Mutating a minibinder against phosphoribosylaminoimidazole-succinocarboxamide synthase

The starting design was a 65-residue, three-helix minibinder modeled against phosphoribosylaminoimidazole-succinocarboxamide synthase, an enzyme of purine biosynthesis. Nothing was measured experimentally; all structures and binding effects were computed predictions.

Target sequence: MPFCLTETSLPFGKKYKGKVRDTYDLGDQLILVTTDRQSAFDRCLAAVPYKGQVLNLTSVWWFKNTQSIVPNHLIAVPDPNVAIAKKCKIFPVEFVVRGYISGSTSTSLWTQYQKGVREYCGITFPDGLRKNQKLESPVITPTTKETIHDRPISPHEIVAEGWMTQEDWDETSSYALRLFQHGMEVAQQHGLILVDTKYEFGRDAEGRIVLVDEIHTPDSSRYWLFNGYQERFDAGKEPENIDKEFLRLWFVDHCDPYKDEVLPQAPQELIVTLASRYIQLYEMITGESFVYDSNPGPVNDRILHNIQHWLG

Starting design: DDDDDDDDDEELFEEMMKEFKELLKKGNDEETIQQLFQIFIEMRENLSDRKFQRFRWEIEELARR

Modelled complex:
């Protein structure tokens, strides 16, 4: 009976297993259980204590803090790992909002810009931008959710290809930009830069567009430390952040994470360090102290009990 | 008041860090990880912010090896 939550077993509706979350479909509502799974390379690398609580509670904090901007799907939080949500009709578009030109992957905005790309998702970028430069205003660089891979797409193409109506696109993109602007302001008050994020939207049973999935978590968003950003940028240095990449890099250094059939066990001190970094991010983002369970028992049993109590 | 906290904290820090390092030697299973994280929680709750940041740095140095 582990104190980490890697797998859930709950007697509620149909279960769908994601990378980090298990979803139980009750018909008109979803039970979203955020687990402690640390995933990369399309595989589970480790279980990280309290990670699921951090992600869920950070997202819940933002949902509550932004509900005046756009309605959201959150109904209840019966357990720190659990969100009860409205079942919505999800728009098949991921709203990526960027305040800075950054990234290091082959598909990132900075990498495309560095290759000479100046028109991206219907946006024309000026010459002379530097890596990690703040954009004049936040931009949406949306992607479609397609079977094999997500595809970058312009707002014009979104409507022309029938992913969303023009009216729905206009309304949701307005919400996305307002959410991001608010997020940048709150993050700065807390000593952080909200660099970029991903939003998902859907339509609830009453026909309203609502924010779904998660909002501004350490995994769905990139955060930098605010103090020191300008000095490091002027000096051509990378911004400082609360680093969460060292576990993934450890696997790269100690195995072939794509090809090896059996992965090595991550060092215990890396797992503890990663858990502490998630908790630190929760506290920095929200300004609230993380609440520890002084006598932790089997997490799945706790979750089951708390959900049953909520259901009545 | 902060200076007094640092002096009182040094013996606690050394005792808890020793316990942490001893647990790292026992094995790599979930019960050991739970015990390691419990020490982390106790250090956070009982040490000054300065000593807790030192603990974080030291466990990161252990992880680099």
């Amino acid at each position: 009976m582990p104190f980490c939550l890697t797998e859930t077993s709950l007697p509620f509706g149909k279960k769908y297993k994601g990378k980090v979350r298990d979803t139980y479909d009750l018909g008109d509502q979803l039970i979203l259980v955020t687990t402690d799974r640390q995933s990369a390379f399309d595989r589970c690398l480790a279980a990280v204590p309290y990670k699921g609580q951090v992600l869920n509670l950070t997202s819940v904090w933002w949902f509550k803090n932004t509900q005046s901007i756009v309605p959201n799907h959150l109904i209840a939080v019966p357990d720190p790992n659990v969100a009860i949500a409205k079942k919505c009709k999800i728009f098949p578009v991921e709203f990526v909002v960027r305040g800075y030109i950054s990234g290091s992957t082959s598909t990132s905005l900075w990498t495309q810009y560095q290759k000479g790309v100046r028109e991206y998702c219907g946006i024309t970028f000026p010459d002379g931008l530097r890596k990690n430069q703040k954009l004049e205003s936040p931009v949406i660089t949306p992607t479609t959710k397609e079977t094999i891979h997500d595809r970058p797409i312009s707002p014009h193409e979104i409507v022309a290809e029938g992913w969303m109506t023009q009216e729905d696109w206009d309304e949701t993109s307005s919400y996305a930009l307002r959410l991001f602007q608010h997020g940048m302001e709150v993050a700065q008050q807390h000593g952080l830069i909200l660099v970029d994020t991903k939003y998902e939207f859907g339509r609830d049973a009453e026909g309203r567009i609502v924010l779904v999935d998660e909002i501004h978590t350490p995994d769905s968003s990139r955060y930098w430390l605010f103090n020191g950003y300008q000095e490091r940028f002027d000096a051509g240095k990378e911004p400082e952040n609360i680093d969460k990449e060292f576990l993934r890099l450890w696997f790269v250094d100690h195995c072939d994470p794509y090809k090896d059939e059996v992965l090595p066990q991550a060092p215990q001190e890396l797992i503890v360090t990663l858990a502490s970094r998630y908790i630190q991010l929760y506290e920095m983002i929200t300004g609230e102290s993380f609440v520890y369970d002084s006598n932790p028992g089997p997490v799945n049993d706790r979750i089951l009990h708390n959900i049953q109590h909520w259901l009545g | 008041d902060d200076d007094d906290d640092d002096d009182d904290d040094e013996e606690l820090f050394e005792e808890m860090m020793k316990e942490f390092k001893e647990l790292l030697k026992k094995g790599n299973d979930e019960e050991t990880i739970q015990q390691l994280f419990q020490i982390f929680i106790e250090m956070r709750e009982n040490l000054s912010d300065r000593k807790f940041q030192r603990f974080r740095w030291e466990i990161e140095e252990l992880a680099r090896r």

The binder lay along the target helix running from Gln268 to Glu283. At one end, the binder's first helix and following loop met target Gln265, Ala266, Gln268 and Glu269. Its second helix laid Ile33, Leu36, Phe37 and Phe40 against the target helix and reached the target's Phe3, Tyr50 and Tyr292 in nearby loops. Its third helix made polar contacts with target Arg277 and Gln280. Each variant was built on the best design so far, the incumbent, and compared with it.

Variant 1. Gly27→Tyr/Ala63→Tyr, when placed in the incumbent, appeared highly unfavorable to predicted binding. Gly27, in the binder's loop, had made a backbone hydrogen bond to target Gln268, and Ala63, in its third helix, had rested against target Glu269 and Leu270. The variant could not be placed reliably on the target. Tyrosine may have strained the loop or crowded the space alanine occupied, but the two effects could not be separated.

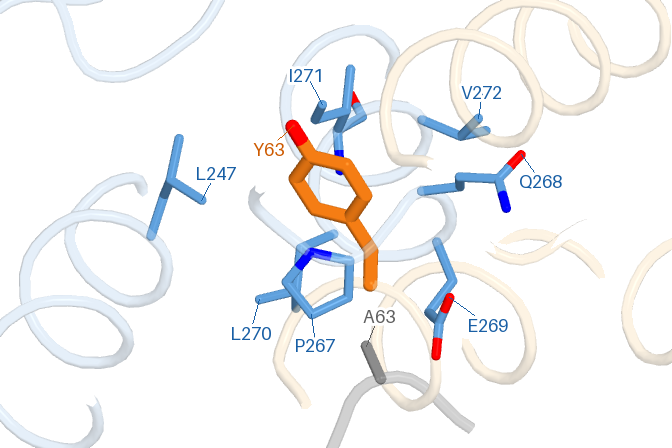
Ala63→Tyr near target Glu269 and Leu270, overlaid on the earlier pose, with the old side chain gray, the new one orange and target residues blue. Dashes in these pictures mark polar contacts in a single prediction; some don't hold up in repeat predictions, and the text doesn't count them.

Variant 2. When Arg56→Gln was modeled, the stability of the complex was essentially unaffected. The arginine, in the binder's third helix, had hydrogen-bonded to target Gln280, whereas the shorter, neutral glutamine only grazed target Arg277. Neither that bond nor the positive charge seemed essential.

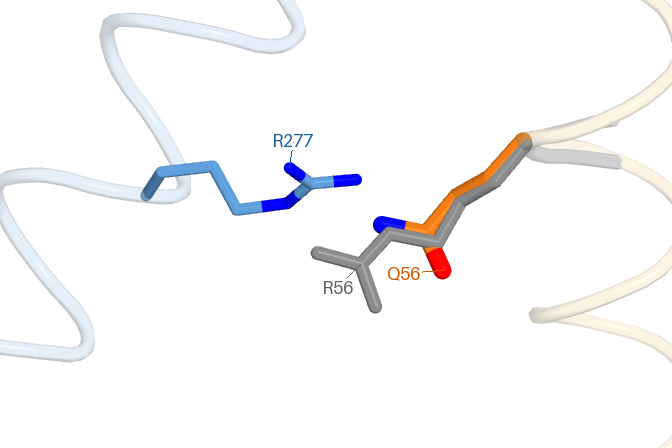
Arg56→Gln beside target Arg277, with the old binder overlaid on the new pose.

Variant 3. Leu36→Glu/Arg56→Leu shifted predicted binding sharply for the worse. Binder Leu36, in the second helix, had packed against target Gln268, and binder Arg56 had bonded to target Gln280; afterward, no dependable pose emerged. Burying a carboxylate in place of leucine is usually costly, and position 56 had already tolerated losing its arginine. Suspicion therefore fell on Glu36, although Leu56 was not cleared.

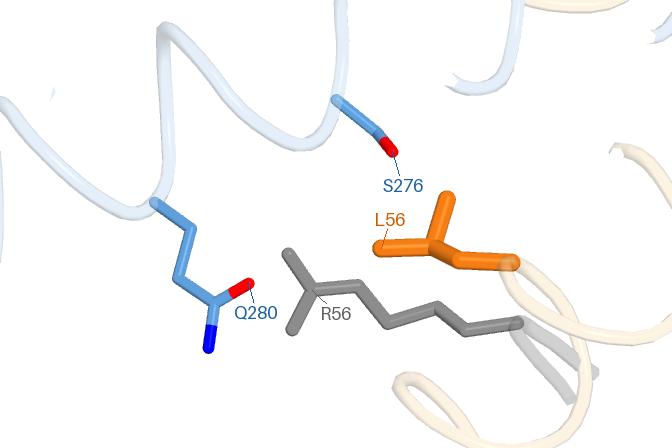
Arg56→Leu near target Ser276 and Gln280, overlaid on the earlier pose.

Variant 4. The effect of Glu45→Gly on computed binding was neutral. The glutamate, in the binder's second helix, had only brushed target Tyr292, and glycine made no lasting contact. This peripheral side chain apparently contributed little, and even glycine's tendency to weaken helices carried no evident penalty.

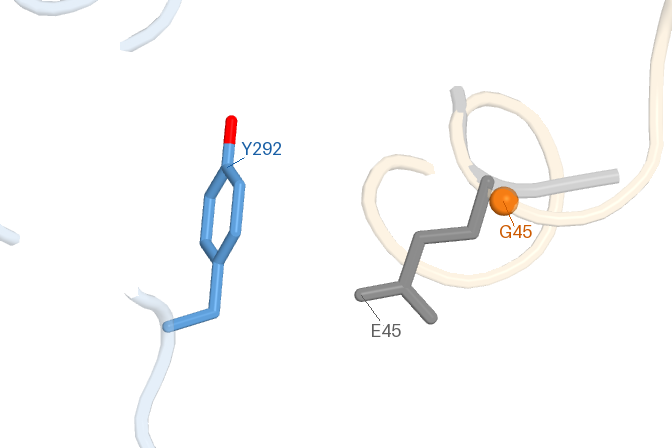
Glu45→Gly beside target Tyr292.

Variant 5. Against the incumbent, the Ile33→Pro/Phe37→Leu variant lost on predicted affinity. In the binder's second helix, Ile33 had packed against target Gln268 and Ile271, while Phe37 had filled a largely hydrophobic patch formed by target Tyr50, Val272, Ala275, Ile279 and Tyr292. The variant's placement was uncertain. Proline disrupts helical hydrogen bonding and leucine covers less surface than phenylalanine, so either could have been responsible.

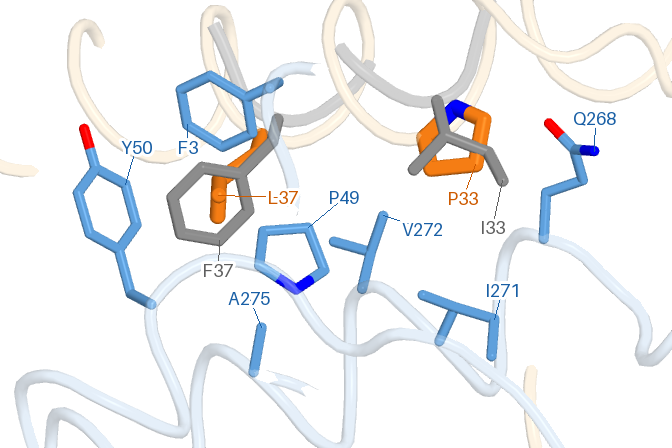
Ile33→Pro/Phe37→Leu among target Tyr50, Gln268, Ile271, Val272 and Ala275.

Variant 6. It seemed that Phe20→Tyr was favorable to predicted binding, and it was carried forward. Either ring, in the binder's first helix, made only glancing contact with target Val272. Elsewhere, binder Leu24 gained packing and a backbone hydrogen bond with target Gln268, and binder Asn28 bonded to that glutamine's backbone. Binder Phe40 and Ala63 lost their packing on target Val272 and Leu270, respectively. The added hydroxyl may have acted indirectly, by adjusting how the first helix and loop sat.

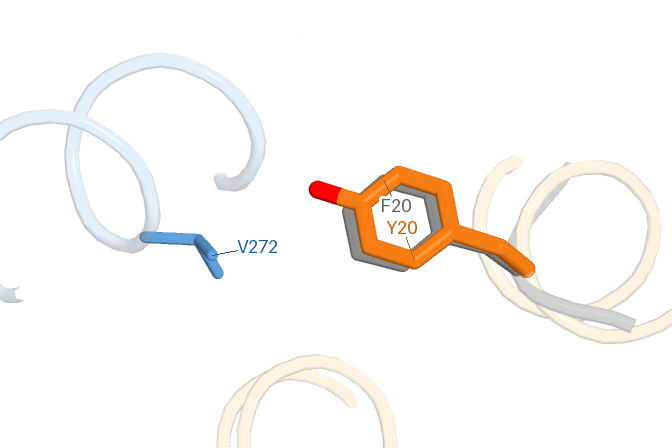
Phe20→Tyr beside target Val272.

Variant 7. When Ile41→Ala was modeled, the complex remained about as stable, and the mutation was not kept. Alanine, in the binder's second helix, still packed against target Tyr292, as isoleucine had. Binder Phe52 also reached that tyrosine, binder Phe40 regained target Val272, and binder Arg56 formed a salt bridge with target Glu283. These adjustments may have offset the smaller side chain.

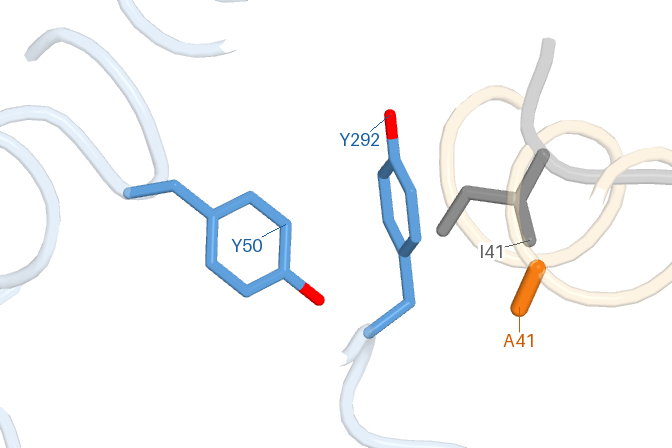
Ile41→Ala near target Tyr50 and Tyr292.

Variant 8. Glu30→Thr/Leu62→Ala shifted predicted binding unfavorably. In the binder's second helix, position 30 traded contact with target Met1 for Cys4; in its third, Ala62 packed against target Glu269, which leucine had scarcely reached. Binder Ile33, Phe37 and Phe40 gained packing, but binder Asn28 lost hydrogen bonds with target Gln265 and Gln268, and binder Leu36 left target Val272. Those losses may have outweighed the gains, though neither mutation could be singled out.

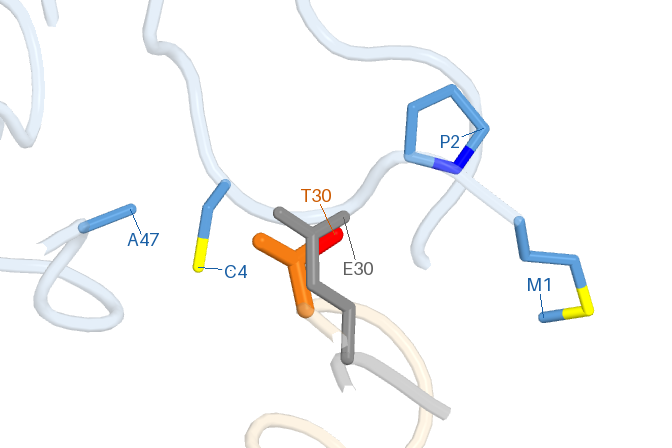
Glu30→Thr near target Met1, Pro2 and Cys4.

Variant 9. The effect of Leu36→His on computed binding was strongly negative. In the incumbent, the leucine packed against target Gln268 and Val272; with histidine, the binder had no trustworthy pose. This mutation isolated position 36. Together with the earlier glutamate variant, it suggested that the site suited an aliphatic side chain and accommodated polar groups poorly.

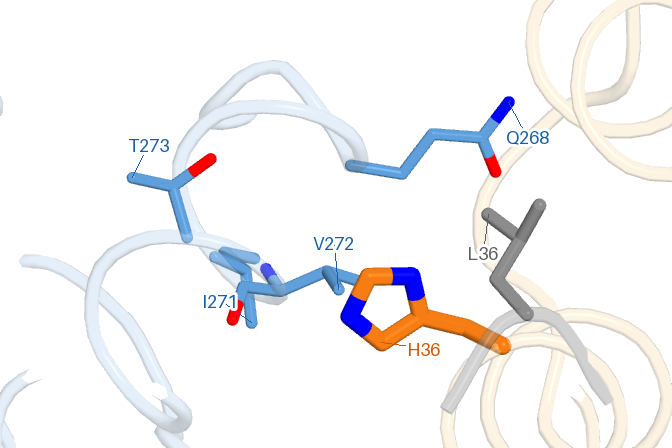
Leu36→His near target Gln268, Ile271 and Val272, overlaid on the earlier pose.

Variant 10. Against the incumbent, the Glu30→Leu/Phe37→Gln variant lost heavily on predicted affinity. Binder Glu30 had lain against target Met1, and binder Phe37 against target Phe3, Tyr50, Val272, Ala275, Ile279 and Tyr292. The new binding arrangement was unresolved. Putting a polar amide into that hydrophobic patch was the likelier cause, but, as with leucine at position 37, a second mutation prevented firm attribution.

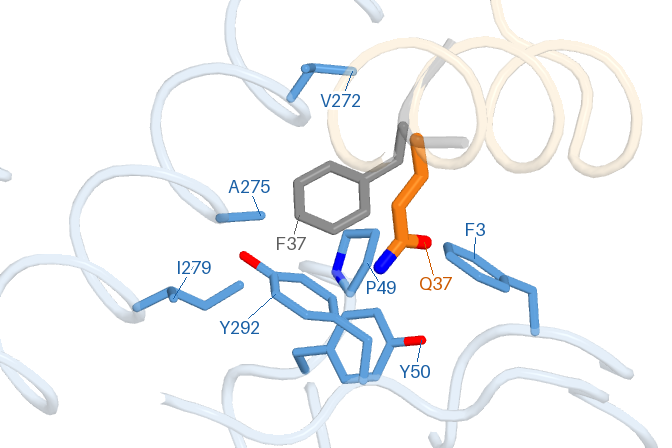
Phe37→Gln among target Phe3, Tyr50, Val272, Ala275, Ile279 and Tyr292, overlaid on the earlier pose.

Variant 11. Thr32→Asn appeared favorable to predicted binding and joined Tyr20 in the incumbent. Threonine, early in the binder's second helix, had made only marginal contact with target Gln268, whereas asparagine hydrogen-bonded to it. An amide can both donate and accept hydrogen bonds, and its slightly longer reach probably suited this glutamine.

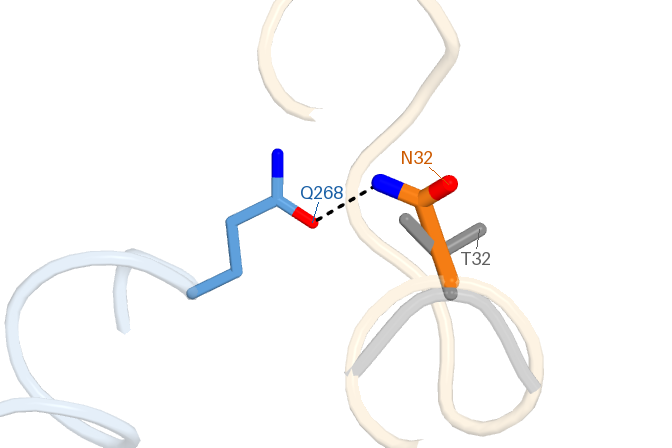
Thr32→Asn beside target Gln268.

Variant 12. When Arg44→His/Ile59→Met was modeled, the complex was greatly stabilized, and both mutations were carried forward. Arg44, in the binder's second helix, had formed a salt bridge with target Glu283 and packed against target Tyr292. Histidine gave up the bridge but kept the packing and hydrogen-bonded to the tyrosine, against which binder Glu45 now also packed. In the third helix, Met59 lightly touched target Val272 and Thr273, as isoleucine had, and also Ser276. A compact polar ring may have fitted the tyrosine better, or flexible methionine may have eased packing; neither was tested alone.

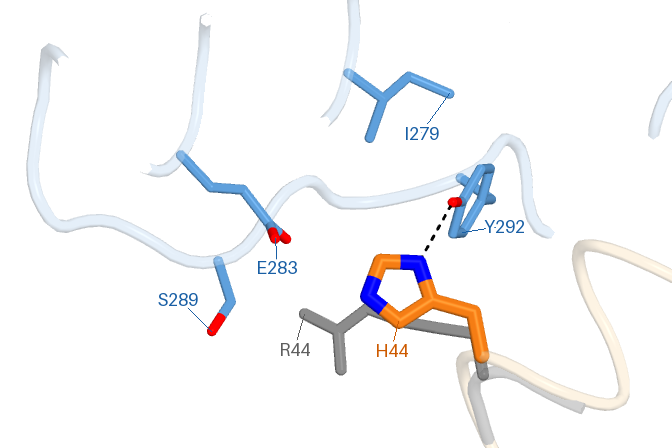
Arg44→His near target Ile279, Glu283 and Tyr292.

Variant 13. Ile33→Leu left predicted binding about where it was, and isoleucine stayed. Leucine retained the packing against target Gln268 and Ile271 and extended it to target Met1 and Phe3. Meanwhile, binder Leu24 lost its hold on target Gln268, and binder Asn28 its packing on target Pro267. The gains and losses appeared to cancel.

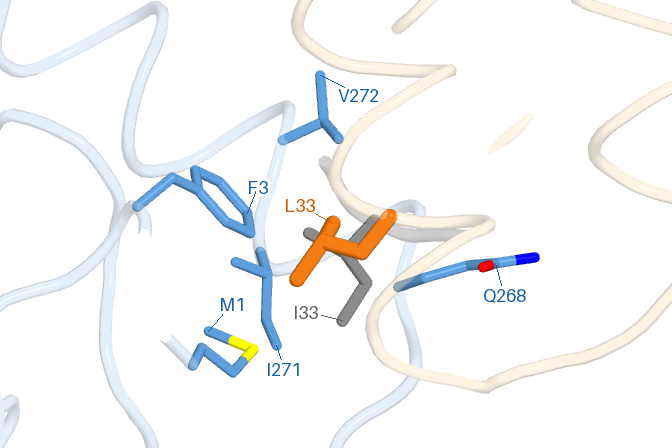
Ile33→Leu among target Met1, Phe3, Gln268 and Ile271.

Variant 14. The effect of Glu60→Asp on computed binding was neutral, and it was not adopted. Aspartate, in the binder's third helix, preserved the salt bridge with target Arg277 but lost glutamate's packing against target Thr273, while binder Met59 settled onto target Val272. The charge probably mattered more than the side chain's length, although no uncharged residue was tried.

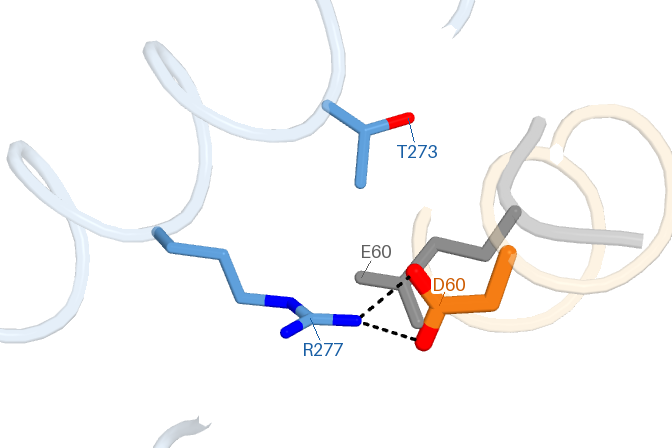
Glu60→Asp near target Thr273 and Arg277.

Variant 15. Against the incumbent, the Phe52→Leu variant lost by a wide margin on predicted affinity. Neither side chain, in the binder's third helix, touched the target consistently, so direct contacts did not explain the result. Binder Glu45, Arg56 and Glu60 lost contacts with target Tyr292, Ser276 and Thr273, respectively, while binder Met59 and Ala63 gained packing. The phenylalanine may have braced the binder's helices in their binding arrangement.

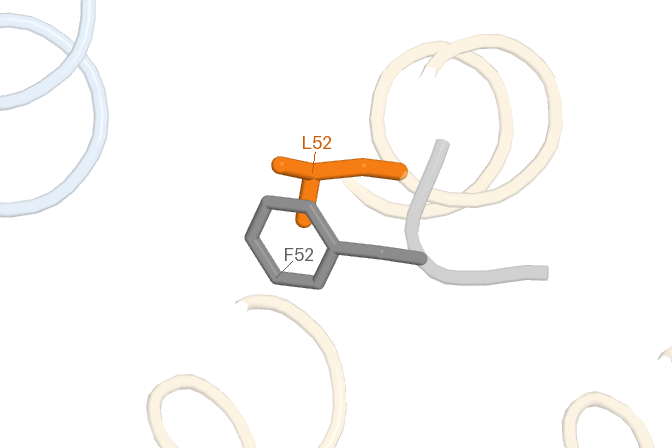
Phe52→Leu, with no target residue close enough to be drawn.

Variant 16. Tyr20→Phe/Arg56→Tyr seemed highly unfavorable to predicted binding. Binder Phe20 packed more closely on target Val272. Binder Tyr56 kept arginine's packing on target Gln280, lay against target Ser276 and hydrogen-bonded to that serine's backbone, where arginine had bonded to its side chain. Binder Met59 gained packing, but binder Glu60 and Ala63 lost theirs on target Thr273 and Glu269. Undoing the earlier gain at position 20 plausibly contributed, and a rigid ring at 56 may have displaced the third helix, but their shares were unknown.

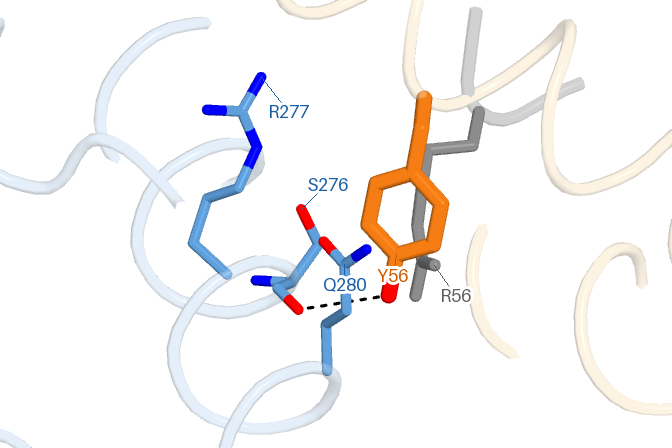
Arg56→Tyr near target Ser276, Arg277 and Gln280.

The best design overall was variant 12, carrying Phe20→Tyr/Thr32→Asn/Arg44→His/Ile59→Met. Its interface was modeled with confidence, and its predicted binding was far better than that of the starting design.

Final design: DDDDDDDDDEELFEEMMKEYKELLKKGNDEENIQQLFQIFIEMHENLSDRKFQRFRWEMEELARR

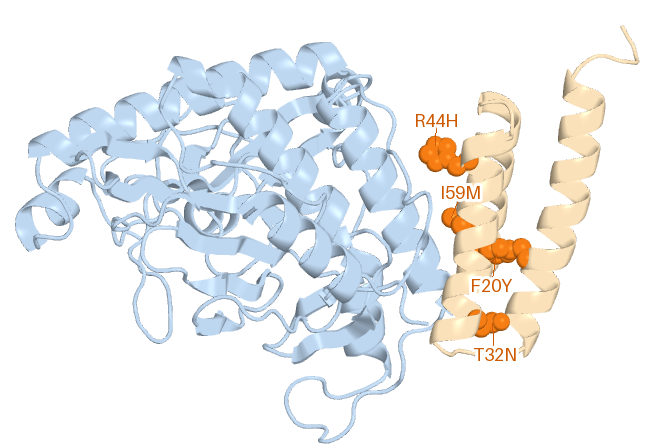
The final complex, with the target pale blue, the binder pale orange and the side chains that differ from the start as orange spheres.

For this target, the predictions favored a hydrophobic second helix flanked by hydrogen bonds. The binder's central positions suited an aliphatic residue at 36 against target Gln268 and Val272, isoleucine or leucine at 33, and probably phenylalanine at 37 against target Tyr50, Ala275, Ile279 and Tyr292. At one end, target Gln268 was best served by binder Leu24, Gly27, Asn28 and an amide at 32. At the other, binder His44 against target Tyr292 was favored jointly with Met59. Either acidic residue at binder position 60 paired with target Arg277, while binder positions 41, 45 and 56 each tolerated a smaller side chain.

The predictions also favored binder Tyr20 and Phe52, despite their having little or no direct contact with the target. They argued against polar residues at binder position 36 and against shrinking Phe52. Less certainly, because the mutations came in pairs, they disfavored replacing binder Phe37, putting proline at 33, or placing bulky rings at 27, 56 or 63.